Side-chain requirements of a minibinder against bacterial acylphosphatase

A tryptophan projecting from a helix is the most distinctive residue of this site on the target, a bacterial acylphosphatase. Arginines flank it in sequence, a short glycine-rich loop precedes it, and another loop supplies a second tryptophan. The binder is a 71-residue minibinder. All structures and outcomes described here are computed from a structural model, and although plausible, they have not been verified by measurement.

Target sequence: MVAVHAVVSGQVQGVGFRWRCLQQAQAIGVCGWVRNMPDGKVELWAEGEDGPVQRLLDWCRQGPRWARVDRVEERRVTPRGLGSFEVR

Starting binder sequence: QISPLEFFNEVDRRGKFLEAFDDGDNLIVVFEANGEKKILRYNLRERTFKEVSLGELPPKFQEKVEKVLNQ

Modelled complex:
């Protein structure tokens, strides 16, 4: 069980990032949440097994079709025991 | 009233997801059922959704959605 807090920079809002992130998290089996930040970035919390969490973060570096992902800044955090993945 | 996850599951129940967009408060989803492409708009604050036509979308999304409809 690991948890990662990440901030995604680029042209990443308005392009369905949060929805596609939910789709990926459900398919991979990762819990957490994703939200738009006021400064135009996307913030997320991902927790679960090491491999699944890494796969979700790898997807975040690509982003959805209309996104331009410039950077994903990650930090390890203490798992919260979240039971689902939410869009905020 | 339904959560974003419940809405995602409802889209999957109805058909095949094609694409999504959002404007901060609304998620716009295009999906295909029985050979027909349809548009849903989900409001994150109200936690409700409805089927909409292309013209009901904000102008900034109409062109992008139209491309998906024509693929």
């Amino acid at each position: 069980m690991v948890a990662v807090h990440a901030v995604v920079s680029g042209q990443v809002q308005g392009v369905g990032f949060r929805w596609r992130c939910l789709q990926q998290a459900q398919a991979i089996g990762v819990c957490g949440w994703v939200r738009n930040m006021p400064d135009g970035k996307v913030e997320l919390w991902a927790e679960g097994e090491d491999g699944p969490v890494q796969r979700l973060l790898d997807w975040c570096r690509q982003g959805p079709r209309w996104a331009r992902v410039d950077r994903v800044e990650e930090r390890r955090v203490t798992p919260r025991g979240l039971g689902s993945f939410e869009v905020r | 009233q339904i959560s974003p996850l419940e809405f995602f599951n409802e889209v999957d129940r109805r058909g095949k997801f094609l694409e999504a967009f959002d404007d901060g408060d609304n998620l716009i989803v295009v999906f295909e059922a029985n050979g027909e492409k349809k548009i849903l708009r989900y409001n994150l604050r109200e936690r409700t959704f409805k089927e909409v036509s292309l013209g009901e979308l904000p102008p900034k999304f109409q062109e992008k959605v139209e491309k998906v409809l024509n693929q």

The starting binder meets the target mainly through its first helix and first strand. Each step makes one or two replacements in the parent, meaning the best design so far, and these are carried forward only if the variant ranks above it.

Step 1. The interface after replacing binder Glu19 with Trp is plausibly less stable. In the parent, this first-strand glutamate forms a salt bridge with target Arg20 and rests against target Trp66. An indole cannot supply the charge pairing, which may explain the decline, but the variant has no reliable bound structure to confirm this.

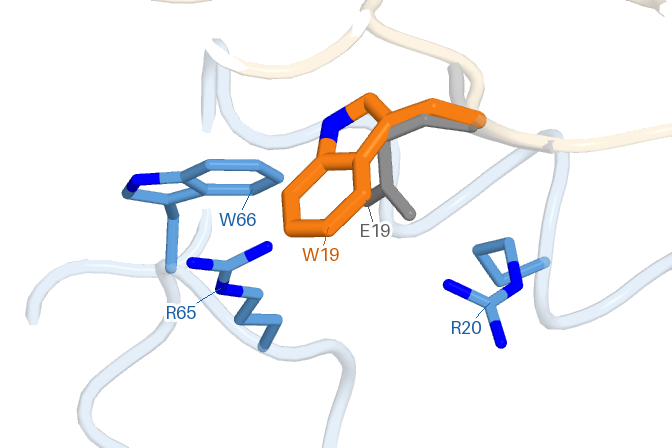
Binder Glu19 to Trp, overlaid on the parent's pose near target Arg20, Arg65 and Trp66, with the old side chain gray, the new one orange and target residues blue. These views use one predicted model apiece and draw its polar contacts as dashes; the text follows the consensus of the predictions, so the two can differ.

Step 2. The change modeled here is binder Asp22 to Ala, and it appears to impair binding. The aspartate, further along the same strand, pairs with target Arg18. The variant's placement is uncertain, but a methyl group offers neither charge nor hydrogen bonds, so loss of the carboxylate is the likely cause.

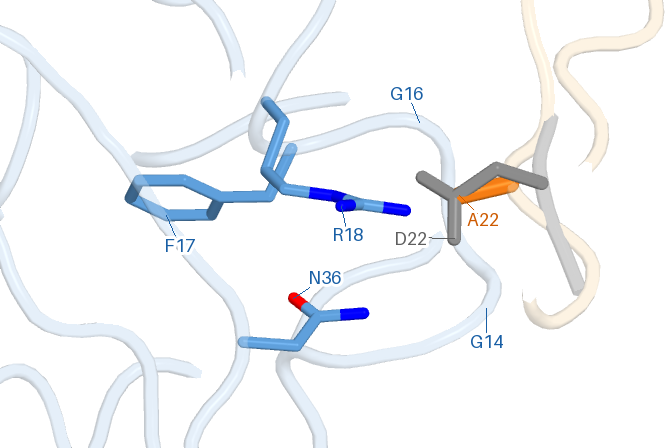
Binder Asp22 to Ala, overlaid on the parent's pose near target Gly14, Gly16 and Arg18.

Step 3. If binder Phe7 to Met and Ala20 to Glu are tested together, they should come out behind the parent. Both original residues touch target Trp19, from the first helix and first strand respectively. A charge beside that indole could be costly, although the model finds no dependable arrangement and the two effects cannot be separated.

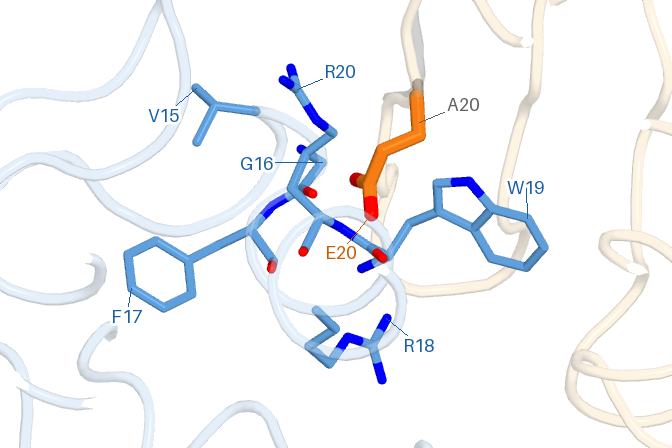
Binder Ala20 to Glu, overlaid on the parent's pose near target Gly16, Trp19 and Arg20.

Step 4. With binder Phe8 to Leu and Phe21 to Ile, the interface is plausibly as stable as before. Leu8 retains the packing against target Trp19 and Gln23, whereas Ile21 leaves target Trp66 and only grazes the Gly14 to Gly16 loop. Other contacts shift, and a new hydrogen bond from binder Asp12 to target Gln23 may partly compensate. The parent is retained.

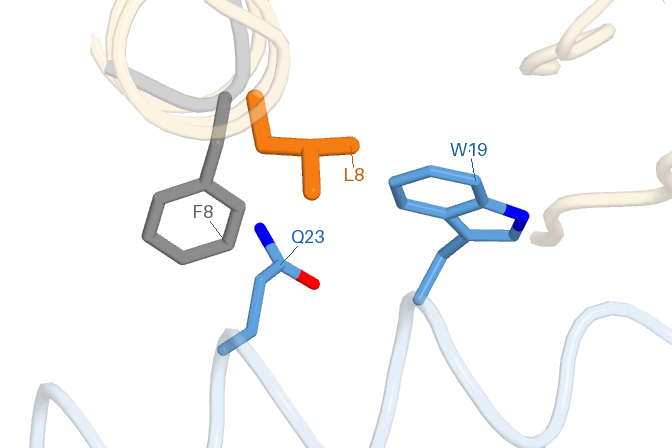
Binder Phe8 to Leu near target Trp19 and Gln23, with the parent overlaid on the new pose.

Step 5. Binder Phe21 to Asn and Lys64 to Leu are modeled together, and they appear to weaken binding. In the parent, Phe21 on the strand and Lys64 on the second helix both lie against target Trp66. Disturbed packing around this ring is a reasonable inference, though the variant cannot be placed with confidence.

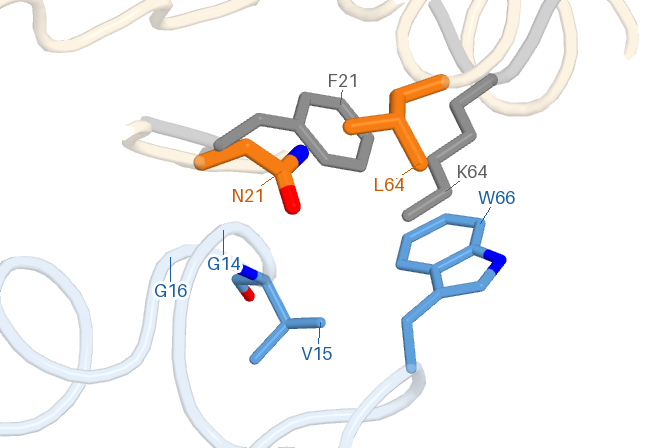
Binder Phe21 to Asn and Lys64 to Leu, overlaid on the parent's pose near target Val15 and Trp66.

Step 6. If binder Gly24 to Asp is tested, it should come out far ahead of the parent. This loop position loses its backbone hydrogen bond to target Arg18, and the aspartate finds no lasting partner. Elsewhere, binder Asp22 gains a backbone hydrogen bond with target Gly14, binder Glu19 reaches target Arg65, and binder Pro4 meets target Trp19 as binder Phe7 and Phe17 leave it. The benefit may therefore be indirect, perhaps through a less flexible loop that seats the strand differently. Asp24 is carried forward.

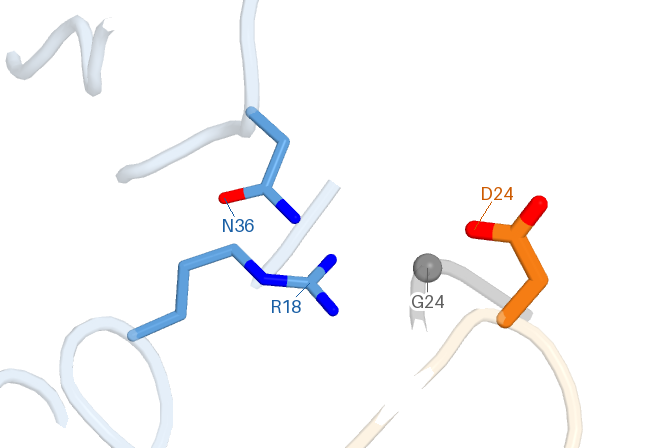
Binder Gly24 to Asp near target Arg18 and Asn36.

Step 7. After binder Phe21 to Ser and Leu44 to Met, the interface is plausibly much less stable. Phe21 covers target Trp66 in the parent, while Leu44 reaches target Trp19 from a loop. Serine is a small, polar substitute for a phenyl ring, but with no trustworthy structure for the variant, either replacement could be responsible.

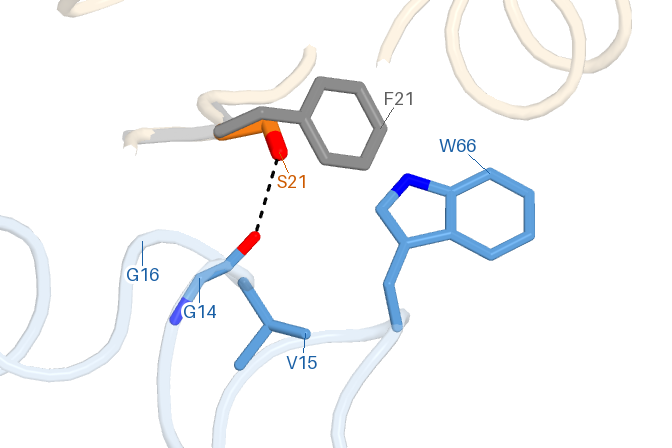
Binder Phe21 to Ser near target Gly14, Val15, Gly16 and Trp66.

Step 8. What is modeled in this case is binder Asp22 to Leu, and it appears to impair binding severely. The parent's aspartate now hydrogen bonds to the target backbone at Gly14, Val15 and Gly16, and to target Trp19, while pairing with target Arg18. Leucine has a similar branched shape but no polar side-chain atoms, which suggests that shape alone is insufficient. No convincing complex emerges.

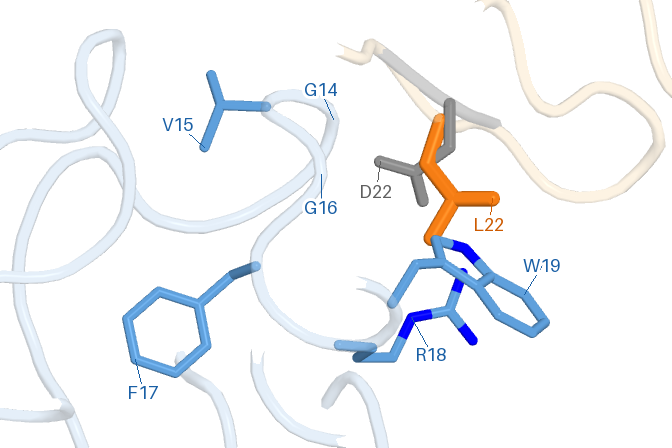
Binder Asp22 to Leu, overlaid on the parent's pose against target Gly14 through Trp19.

Step 9. A variant with binder Asp22 to Ser and Gln71 to Ser should fall far behind the parent. It alters both the aspartate's network and the terminal glutamine that hydrogen bonds to target Arg65. Its own contacts are unresolved, but serine is probably too short, and lacks the charge, to stand in for Asp22.

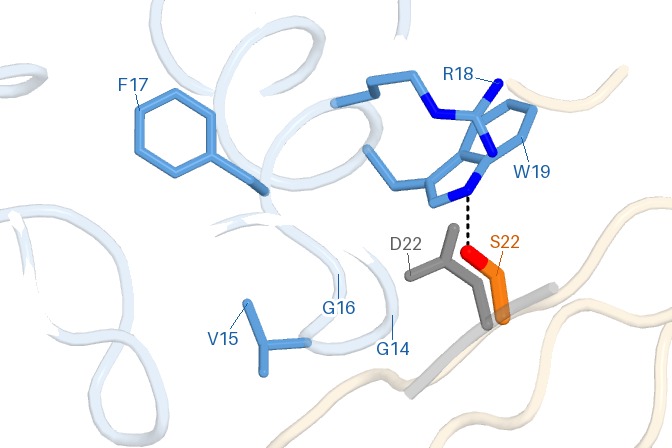
Binder Asp22 to Ser beside target Gly14 through Trp19.

Step 10. The interface after binder Ala20 to Leu and Gln71 to Glu is plausibly much more stable. Alanine only brushes the target loop, whereas leucine fits against target Gly16, Trp19 and Arg20, apparently filling unused space. Glu71 turns the hydrogen bond with target Arg65 into a salt bridge. Both gains may contribute, despite the loss of the hydrogen bond from binder Asp22 to target Trp19, and both replacements enter the parent.

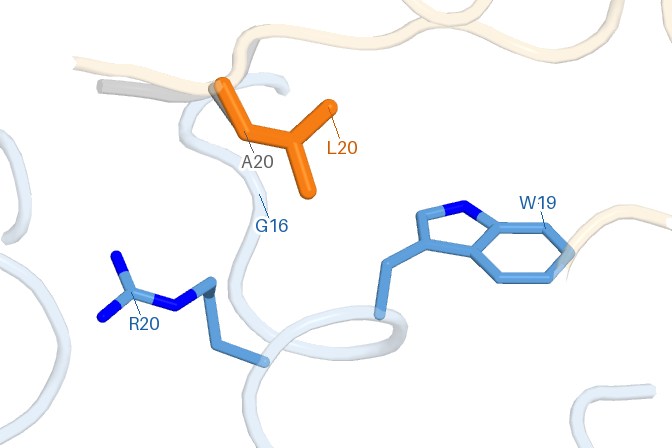
Binder Ala20 to Leu among target Gly16, Trp19 and Arg20.

Step 11. Modeled together, binder Asp12 to Lys and Phe17 to Gln appear to enhance binding. Strand position 17 exchanges packing against target Arg20 for a hydrogen bond to target Gln23, a natural partner for an amide. Position 12, on the first helix, has no persistent target contact in either form, and binder Asp22 loses its backbone bond with target Gly14. The new hydrogen bond may explain the gain, but it is not tested alone. Both replacements are kept.

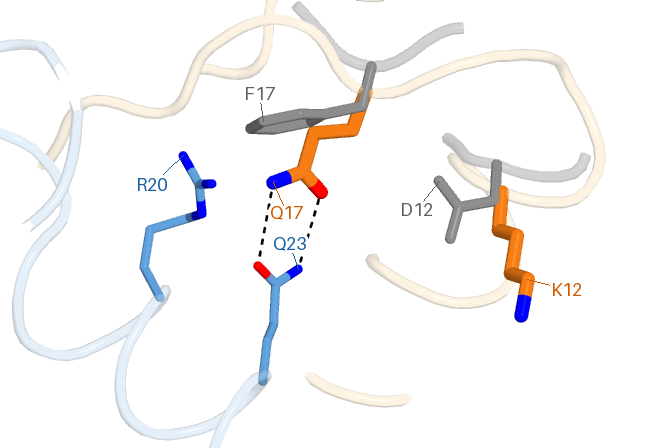
Binder Phe17 to Gln and Asp12 to Lys, with target Arg20 and Gln23.

Step 12. If binder Asp23 to Asn is tested, it should come out level with the parent. Either residue only skims target Arg18, so this charge seems dispensable. Binder Asp22 loses its hydrogen bond to target Val15 without evident cost, and the parent stands.

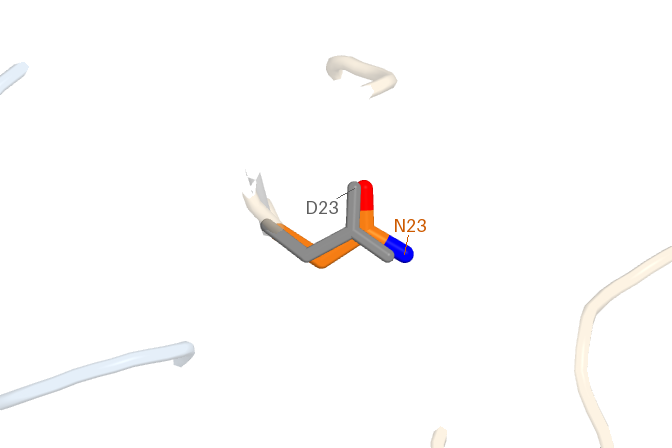
Binder Asp23 to Asn, with no target residue close enough to draw.

Step 13. With binder Lys64 to Arg, the interface is plausibly no more or less stable. Both residues lie against target Trp66, and both offer the long aliphatic stem and positive tip that suit an indole ring. Lysine is retained.

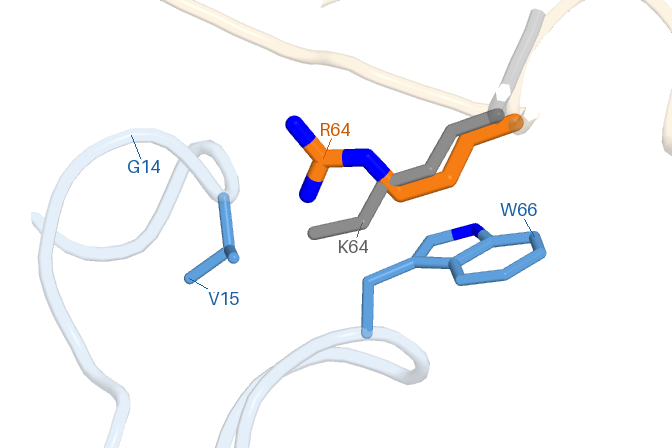
Binder Lys64 to Arg near target Gly14, Val15 and Trp66.

Step 14. The pair modeled here is binder Asp22 to Glu and Glu71 to Asp, and it appears to weaken binding greatly. The salt bridges to target Arg18 and Arg65 both survive. Glu22, however, lacks the hydrogen bonds to the backbone of target Val15 and Gly16, and binder Leu20 loses contact with that glycine. The extra methylene probably displaces the carboxylate from the loop, although the shorter residue at 71 may share responsibility.

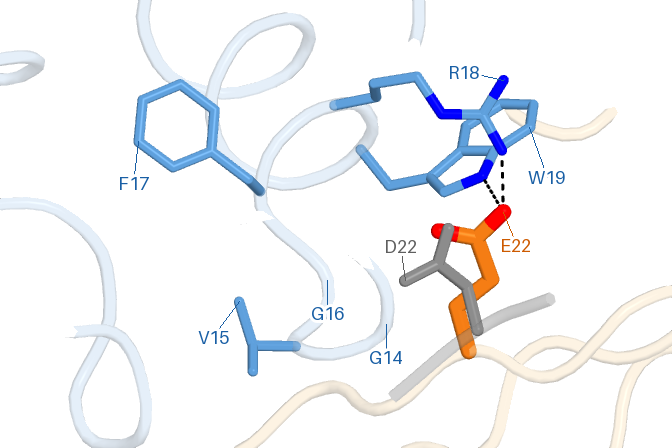
Binder Asp22 to Glu beside target Gly14 through Trp19.

Step 15. Binder Phe21 to Ile combined with Glu71 to Gln should rank alongside the parent. Ile21 settles against target Val15 instead of Trp66, and Gln71 holds target Arg65 by a hydrogen bond. Binder Glu19 also loses its salt bridge to that arginine, so charge pairing there seems optional in this setting. Neither replacement is adopted.

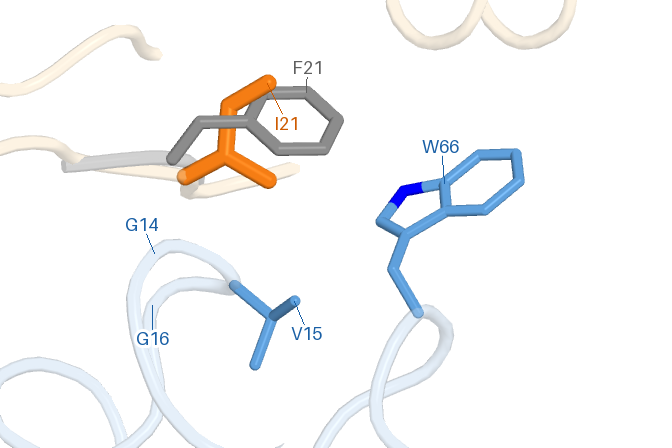
Binder Phe21 to Ile near target Val15 and Trp66.

Step 16. Following binder Leu20 to Phe and Asp22 to Asn, the interface is plausibly far less stable. Phe20 touches target Gly16 and Arg20 but no longer Trp19. Asn22 keeps the hydrogen bond to target Gly16 while losing that to Val15 and the salt bridge to Arg18. The neutral amide, the bulkier ring or both could account for the decline.

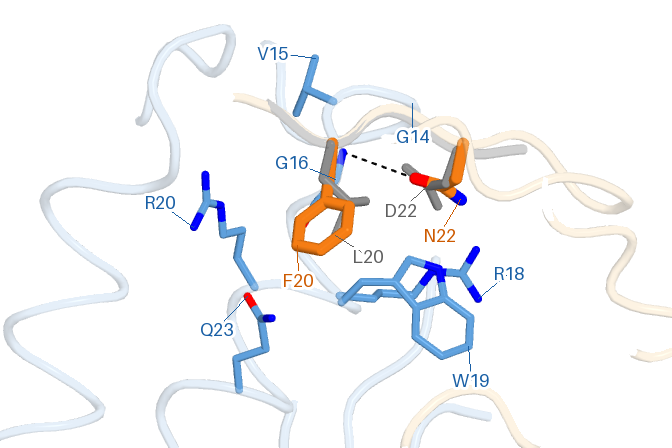
Binder Asp22 to Asn and Leu20 to Phe near target Gly16, Arg18, Trp19 and Arg20.

Step 17. When binder Leu20 to Ala and Phe21 to His are modeled, they appear to impair binding. Histidine preserves the contact with target Trp66, although binder Val68 loses its own, and alanine falls short of target Trp19 and Arg20. This agrees with a space-filling role for leucine, but histidine's polarity may also matter.

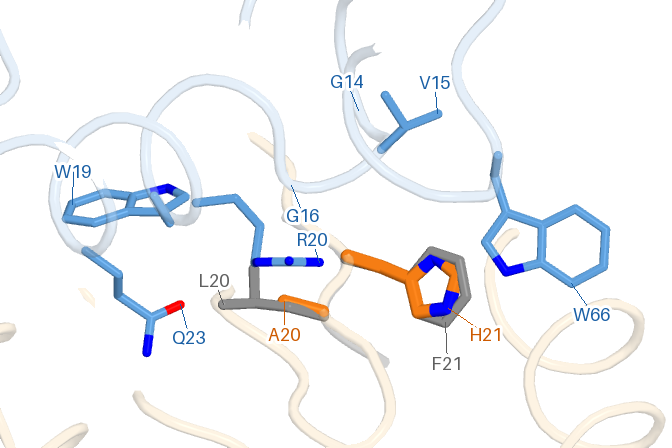
Binder Leu20 to Ala and Phe21 to His near target Gly16, Trp19, Arg20 and Trp66.

Step 18. If binder Asn70 to Lys is tested, it should finish even with the parent. Neither side chain engages the target consistently from the end of the second helix, which probably explains the indifference. Asparagine stays.

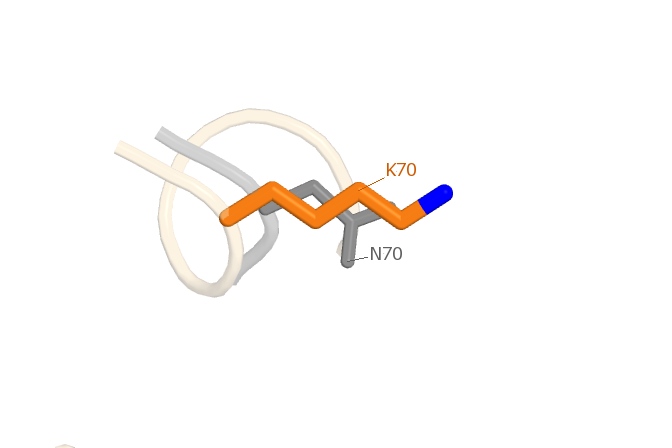
Binder Asn70 to Lys, with no target residue near enough to show.

The best design overall is the parent established in step 11, which is predicted to bind far better than the start. It carries Asp12 to Lys, Phe17 to Gln, Ala20 to Leu, Gly24 to Asp and Gln71 to Glu.

Final binder sequence: QISPLEFFNEVKRRGKQLELFDDDDNLIVVFEANGEKKILRYNLRERTFKEVSLGELPPKFQEKVEKVLNE

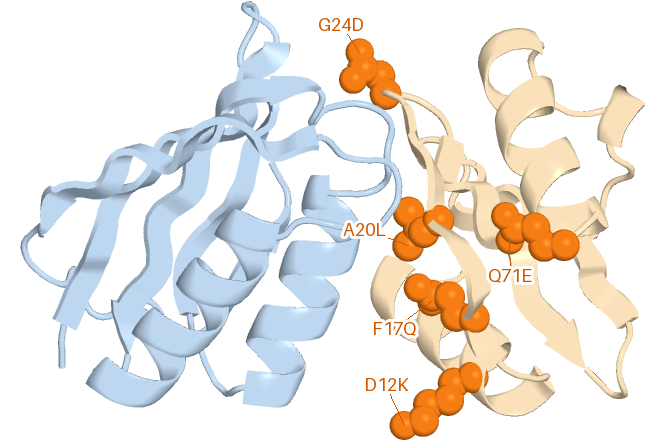
The whole final complex, with the target pale blue, the binder pale orange and side chains that differ from the start as orange spheres.

The predictions favor, above all, aspartate at binder position 22, where a short carboxylate reaches both the backbone of the target's glycine-rich loop and its Arg18. They also favor a hydrophobic surround for target Trp19, formed by binder Pro4, Phe8, Leu20, Leu27 and Leu44. Target Trp66 is covered by binder Phe21, Lys64, Lys67 and Val68, with isoleucine tolerated at 21 and arginine at 64. Among the binder's polar residues, the preferred design places Gln17 against target Gln23 and Glu19 and Glu71 against target Arg65, though glutamine can serve at 71. In the binder's loop, aspartate is strongly preferred to glycine at 24 despite making no stable contact.

The predictions argue against alanine or leucine at binder position 22 and tryptophan at 19. With less certainty, since the evidence comes from paired replacements, they also disfavor serine, glutamate or asparagine at 22, polar residues at 21, and a very small, aromatic or acidic side chain at 20.